The target is a flavin reductase-like domain-containing protein from the Methanobacteriaceae, and the binder is a helical minibinder of 87 residues. Nothing here rests on a binding experiment: every structure and every outcome is a computed prediction.

Target sequence: MKIDVDDSNWIRPMPNAIISCRSKDGHDNALAIGFISNIATDPLMIMVAIRPSRYSHEIIKETKNFVVNLPTKDFKREFDYLGSVSGYDEDKLTSINTTDADVINAPILTDCPINYECSLIDVYSPGSHDLFIGKVEKVHCDDKYLTKEKSVNWEKIDLL

Starting binder sequence: GYERFKKYSDEVLRFAHSAVWKWYASGEEPKTKEELLELVFEAEKEKLPDELKEEAYALLEDLVEEFADEDDVDAEEFHENVFWLFN

Modelled complex:
Amino acid sequence: MKIDVDDSNWIRPMPNAIISCRSKDGHDNALAIGFISNIATDPLMIMVAIRPSRYSHEIIKETKNFVVNLPTKDFKREFDYLGSVSGYDEDKLTSINTTDADVINAPILTDCPINYECSLIDVYSPGSHDLFIGKVEKVHCDDKYLTKEKSVNWEKIDLL
Amino acid sequence: GYERFKKYSDEVLRFAHSAVWKWYASGEEPKTKEELLELVFEAEKEKLPDELKEEAYALLEDLVEEFADEDDVDAEEFHENVFWLFN
């Protein structure tokens, strides 16, 4: 027998991701999110949802670049920090390992085993979050998580 | 949800979100709603201008009322509720 429940019951499983970006002034920022999805193939496109109030929203709309970083469970404390503290108030990446992306101008979080370099192609504003549509330019994966065929071995990664 | 909290200023909203995380990161385990409220407010109150402290305390009272149980404060549950409220 089914009963009604309220709309605070979001769809599960809910993936966890960290979006990183770099402002025109060279300030790096990152933001934890849960509203993310694959939305197209050939080319691969990813949607990430960001509230307009967040610093990363302003950066990405202006620069058209971002990286999607997939954290592991042992990065939970950093995920919570990056989702809780505002980049308007402090430089959040000073204590987090980063490297420059290869194709786009943004930081990659090196402690996250998988990273997607994205170019922004559109933004849609349906409600509480703006949906950033990114074309994936390059995918990184730590070599210890690859199959013999050089595909991602998702079962080996203890994703958050 | 979030609409109820939009009456608070952006600076106070950012303070509350950061303060909840700072308290949670400290590992301090309150027993009651009142202890939770005080621990969270004290976590970063020195970063607030004095004129915003009353508004910030009121917001934290609303968050505690919304997301904490009277008799059994679950630190992880409270943090997670606030985290996803603001994200």

The site centres on a target helix running from about K76 to S84 and the loop that follows it, V85 to E90. Nearby lie A32 and I33 on a strand, and loops carrying W10, M14, G34, R51, R54 and H129. The binder meets this surface mainly with its second and fifth helices. Each round makes substitutions in the baseline, the best design so far, and is judged against it.

## Round 1: R14Y, S26Q, L85Y

With R14Y, S26Q and L85Y together, predicted binding is much weaker. Binder R14, on the second helix, lies against target S86 and D89 and forms a salt bridge with D89. An uncharged tyrosine cannot make that bridge, and it finds no lasting contact in its place. Position 26 stays off the target, and position 85 keeps its backbone hydrogen bond to target R51. Elsewhere, binder H79 loses a hydrogen bond to target D80. The missing arginine is the likeliest cause, though it is not tested alone. The starting design remains the baseline.

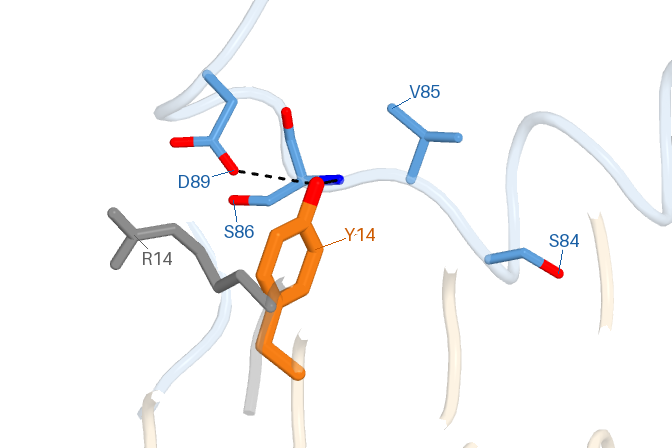
R14Y beside target S84, V85, S86 and D89, with the old side chain in gray, the new one in orange and target residues in blue. Only one of the repeated predictions is pictured each time, with dashes for its possible hydrogen bonds; the text follows the consensus of the predictions, so the two can differ.

## Round 2: K22Y

K22Y makes the modelled interaction stronger. The lysine, on the binder's second helix, has no stable partner on the target. The tyrosine rests its ring against target V85 and hydrogen-bonds to E90, while neighbouring binder W21 gains contact with target R77. Tyrosine seems well matched to a spot where a nonpolar side chain sits near a carboxylate, since it offers something to each. K22Y enters the baseline.

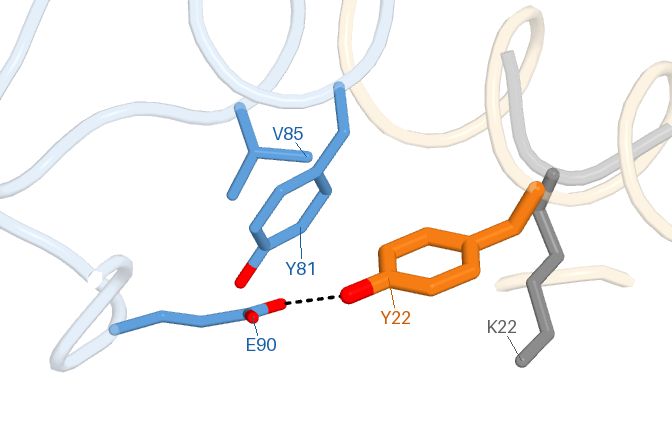
K22Y with target Y81, V85 and E90.

## Round 3: S18R, Y24L, W84F, F86Y

The combination of S18R, Y24L, W84F and F86Y gives a predicted loss. Binder W84, on the fifth helix, nestles among target W10, M14, I33, G34 and F79. The smaller phenylalanine keeps W10 and G34 and reaches F35, but gives up M14, I33 and F79. Binder L24 loses the tyrosine's faint contact with target D80.

New contacts do appear: binder R18 forms a salt bridge with target D89, and binder Y86 lies against target R54 and S84. Meanwhile binder H17 loses its hydrogen bonds to the target backbone, and binder Y22 leaves target V85. A less well filled nonpolar patch may contribute to the loss, but the substitutions cannot be separated. None is kept.

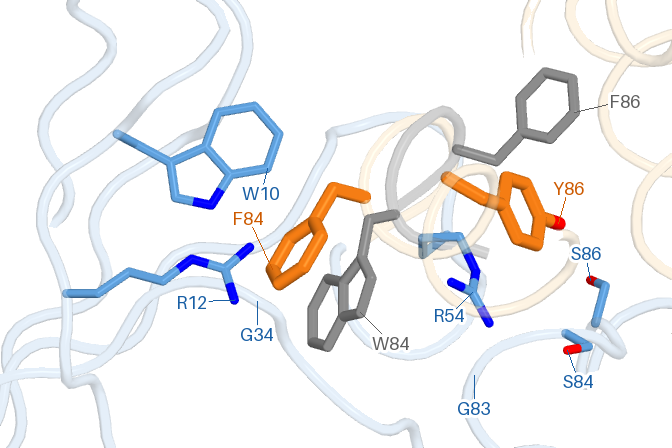
W84F and F86Y with target W10, R12, G34, R54, G83, S84 and S86.

## Round 4: Y2A, H17N, S18Y

Predicted affinity falls with Y2A, H17N and S18Y. Alanine at binder position 2 removes a ring that leans on target R51. Asparagine at 17 reproduces the histidine's hydrogen bonds to the backbone of target G83 and S84. The new binder Y18 contacts target V85, while binder Y22 loses both V85 and E90. One reading is that the tyrosines, a helical turn apart, compete for the same surface. The baseline is unchanged.

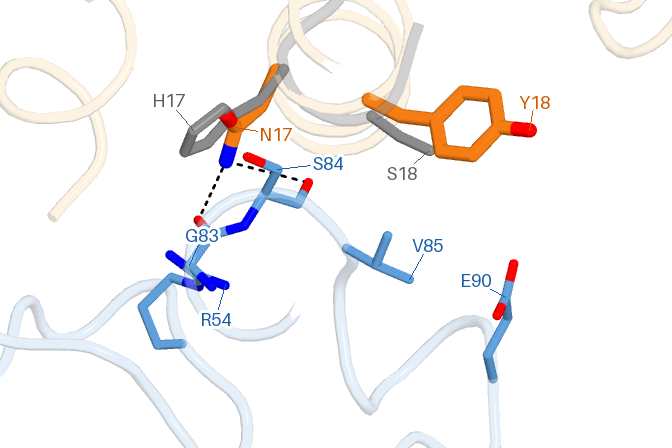
H17N and S18Y with target R54, G83, S84, V85 and E90.

## Round 5: Y22A

Y22A weakens predicted binding. Alanine is too short to cover target V85 and has no hydroxyl for E90, so both contacts vanish. Binder K47 also loses a salt bridge to E90, and binder H17 its bond to the backbone of target S84. Together with round 2, this suggests that the tyrosine contributes in its own right, beyond simply replacing a lysine. Y22 stays.

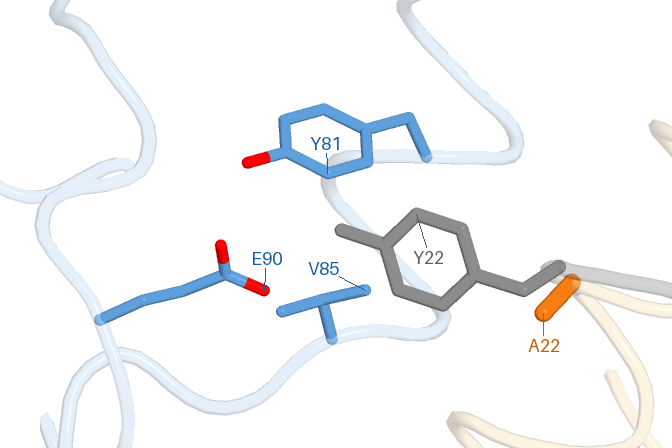
Y22A with target Y81, V85 and E90.

## Round 6: R14H, S18G, W21Y

R14H, S18G and W21Y together lower predicted affinity. Binder H14 hydrogen-bonds to target S53 and touches S86 and Y88, but the salt bridge with D89 is gone, as in round 1. Binder Y21 keeps most of the tryptophan's footprint while losing target R77, and binder A25 also lets go of R77. Glycine at 18 still only grazes the target, though its flexibility may destabilize the helix. Any of these could matter, and all are discarded.

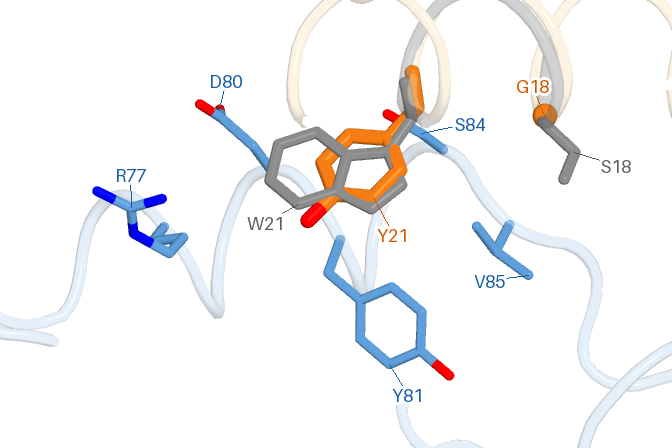
W21Y and S18G with target R77, D80, Y81, S84 and V85.

## Round 7: F86H

F86H leaves predicted binding about the same. The binder's backbone still hydrogen-bonds to target R51, and the histidine adds a hydrogen bond to R54 and contact with S84. At the same time, binder H17 loses its hold on target G83 and S84. The gains and losses may cancel, so it pays to look beyond the substituted residue. The baseline keeps F86.

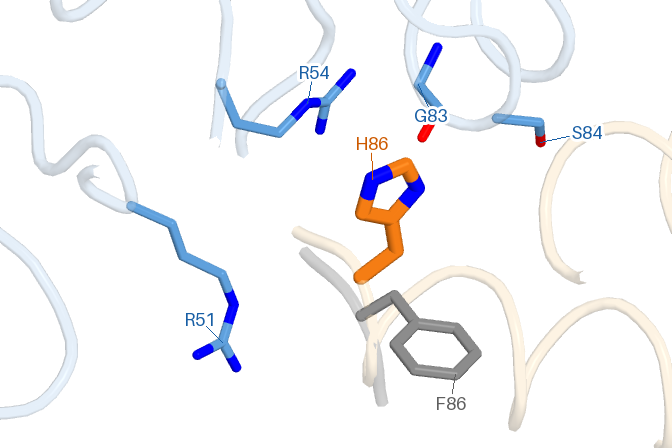
F86H with target R51, R54, G83 and S84.

## Round 8: E34D

With E34D, predicted affinity is essentially unchanged. This position on the binder's third helix lies away from the target, and shortening the side chain preserves its charge. The substitution is not adopted.

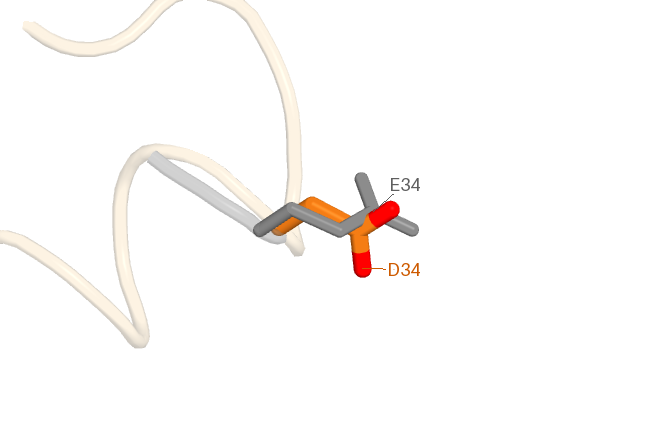
E34D, with no target residue close enough to be drawn.

## Round 9: W21F, A25D, H79F

W21F, A25D and H79F bring a predicted gain. Binder F21 still lies along target D80, Y81 and S84, although it covers less than tryptophan. Binder D25 replaces the alanine's backbone hydrogen bond to target R77 with a salt bridge and side-chain contact. On the fifth helix, binder F79 stays against target D80 without the histidine's hydrogen bond. Pairing an acid with R77 is a plausible source of the gain, but no variant isolates it. All three join the baseline.

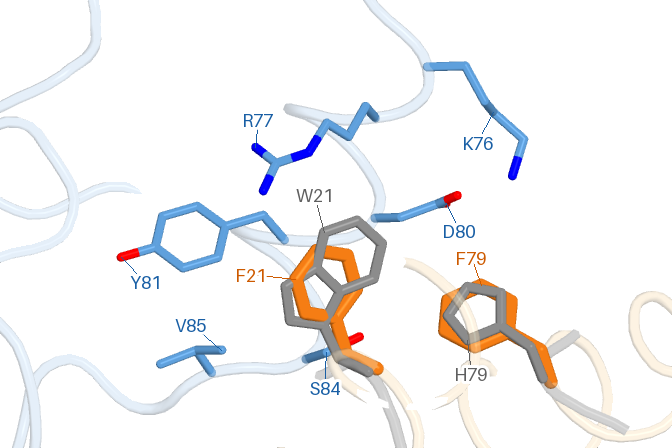
W21F and H79F with target K76, R77, D80, Y81, S84 and V85.

## Round 10: V12L, H17L, E54D

After V12L, H17L and E54D, the modelled interaction is about as strong as before. Binder positions 12 and 54 are off the interface. Leucine at 17 still touches target S84, but its side chain cannot hydrogen-bond to the backbone of G83 and S84. Those bonds therefore look dispensable here, although a new backbone bond from binder F86 to target R54 may compensate. The baseline stands.

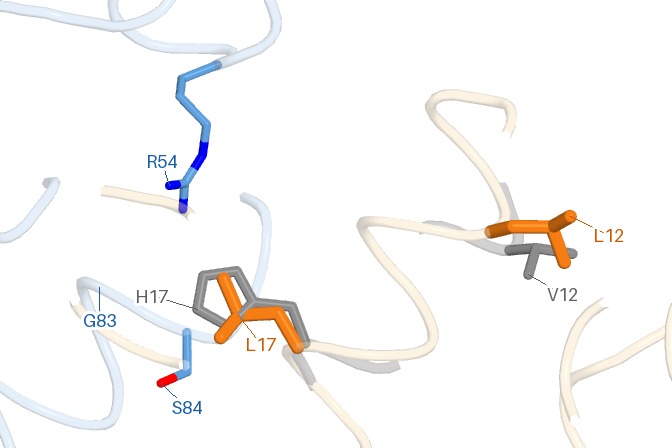
H17L and V12L with target R54, G83 and S84.

## Round 11: E54D

E54D alone makes no appreciable difference to predicted binding. Neither acid engages the target from this position on the binder's fourth helix. It is therefore unlikely to have masked an effect in round 10, and it is left out.

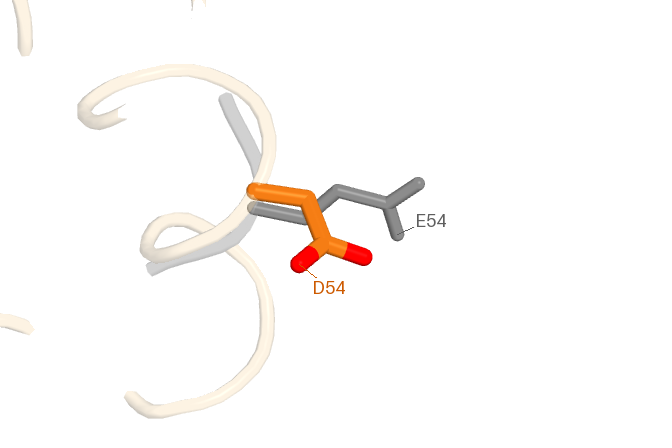
E54D, with no target residue near enough to appear.

## Round 12: F21M, Y22W, K47F, L85I

With F21M, Y22W, K47F and L85I, the modelled interaction gets weaker. Binder M21 keeps target Y81 and S84 but loses D80. Binder W22 settles against target Y81, giving up V85 and the hydrogen bond to E90. Phenylalanine at 47 removes the lysine's salt bridge to that same glutamate, while I85 preserves the backbone bond to target R51. Depriving E90 of its partners is a reasonable explanation, though the lost ring at 21 may share the blame. Nothing is carried forward.

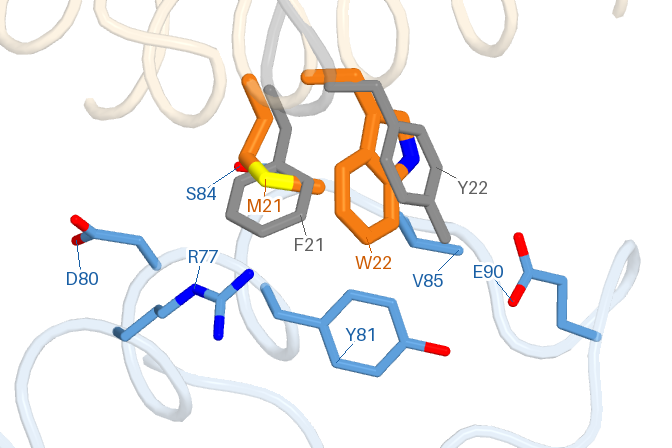
F21M and Y22W with target R77, D80, Y81, S84, V85 and E90.

## Round 13: L48F, E54D, D72G

Predicted affinity holds roughly level with L48F, E54D and D72G. Binder positions 48 and 72 are in loops and, like 54, make no lasting contact with the target. The binder's terminal N87 trades contact with target G83 for a backbone hydrogen bond to R51, with no evident net effect. The baseline stays as it is.

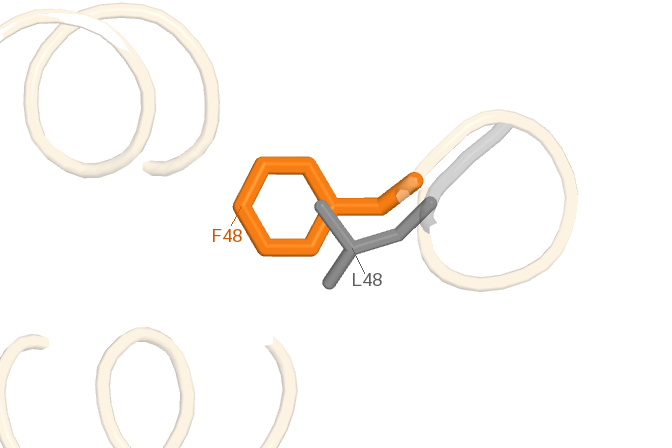
L48F, with no target residue within drawing distance.

## Round 14: E80S

E80S produces neither a predicted gain nor a predicted loss. Binder E80, on the fifth helix, forms a salt bridge with target K76 but also sits close to the like charge of target D80. Serine engages neither. An attraction and a repulsion disappear together, which may explain the flat result. The serine is not kept.

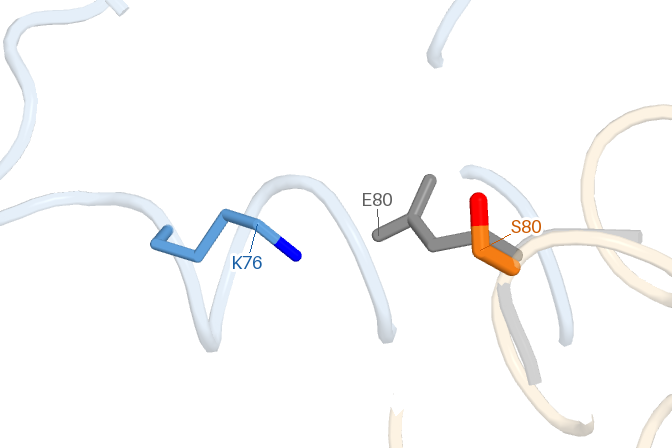
E80S with target K76.

## Round 15: V12L, E51Y, L63I, E80R

Predicted affinity rises with V12L, E51Y, L63I and E80R. Binder positions 12, 51 and 63 do not engage the target before or after. Binder R80 reverses the glutamate's situation, forming a salt bridge with target D80 while lying near the like charge of K76. That lysine finds new partners, a salt bridge from binder E76 and a hydrogen bond from binder Y24. Binder N87 shifts from target R54 and G83 to the backbone of A32.

Both target D80 and K76 now have an opposite charge to pair with. This makes E80R the leading candidate for the gain, although indirect effects of the other substitutions cannot be excluded. All four enter the baseline.

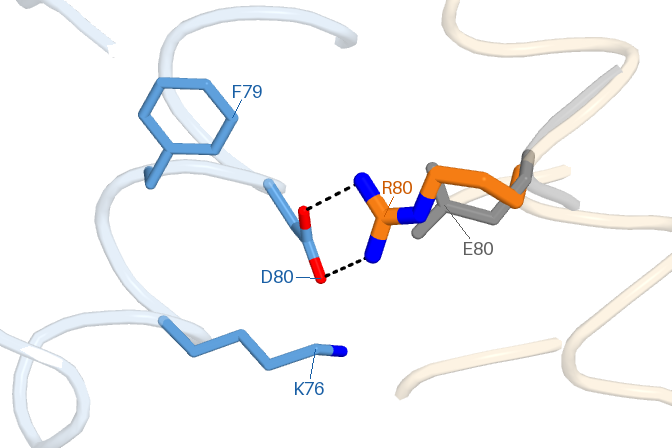
E80R with target K76, F79 and D80.

## Round 16: F21L, Y24P, F83A

F21L, Y24P and F83A cause a large predicted loss. The complex can no longer be modelled reliably, so only the old contacts can be described. Binder F21 lies over target D80, Y81, S84 and V85, binder F83 covers target F79, D80 and G83, and binder Y24 hydrogen-bonds to target K76. The substitutions strip these rings from the interface and put proline, which lacks a backbone NH, into a helix. Either could be disruptive, and the baseline is retained.

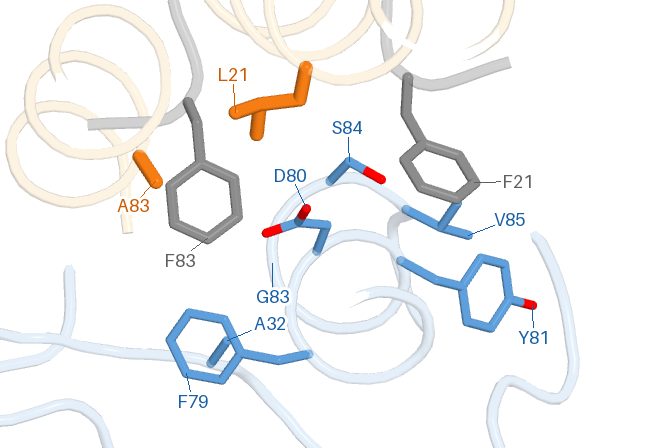
F21L and F83A with target A32, F79, D80, Y81, G83, S84 and V85.

## Round 17: F83R

F83R makes predicted binding much weaker. The arginine forms a salt bridge with target D80 but loses the ring's close fit against target F79 and G83. Binder R80 loses its own bridge to D80, and binder W84 slips away from target I33. The new charge thus appears to displace an existing pairing at the cost of nonpolar contact. As this is a lone substitution, the loss can be assigned to position 83, and F83 stays.

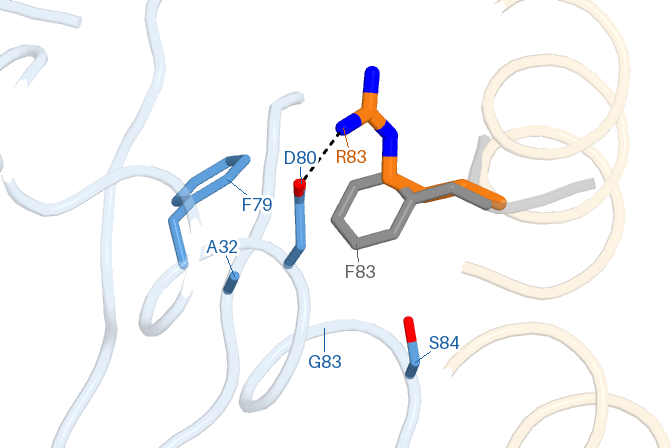
F83R with target A32, F79, D80, G83 and S84.

## The final design

The best design overall is the one from round 15, with much stronger predicted binding than the start. It carries V12L, W21F, K22Y, A25D, E51Y, L63I, H79F and E80R.

Final binder sequence: GYERFKKYSDELLRFAHSAVFYWYDSGEEPKTKEELLELVFEAEKEKLPDYLKEEAYALLEDIVEEFADEDDVDAEEFFRNVFWLFN

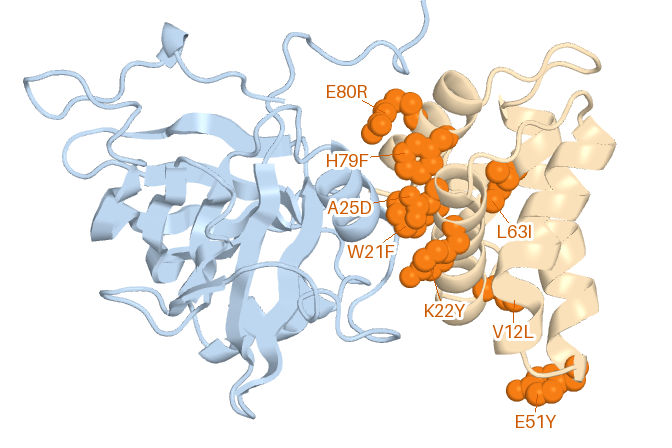
The whole final complex, with the target in pale blue, the binder in pale orange and the side chains that differ from the start as orange spheres.

## What this target wants

The predictions favor aromatic side chains against the target's helix and the nonpolar patch beside it. The clearest cases, supported by single substitutions, are binder F83 over target F79 and G83, and binder Y22 spanning target V85 and E90. Binder F21 along the helix and W84 among target W10, M14 and I33 also look worth keeping, although they are only varied in combinations.

Around these rings, the predictions favor complementary charges: binder R14 for target D89, D25 for R77, K47 for E90, R80 for D80 and E76 for K76. The evidence for each pair is indirect. Binder positions 85 and 86 hold target R51 through their backbone, and positions 17 and 86 tolerate some change, as do remote sites such as 34 and 54.

The predictions argue against a charge in place of the ring at 83 and against trimming Y22. More tentatively, they disfavor losing the arginine at 14, bulky residues at 18 that may crowd Y22, and proline in the second helix. A new hydrogen bond or salt bridge offers little predicted benefit when it displaces contacts the binder already makes.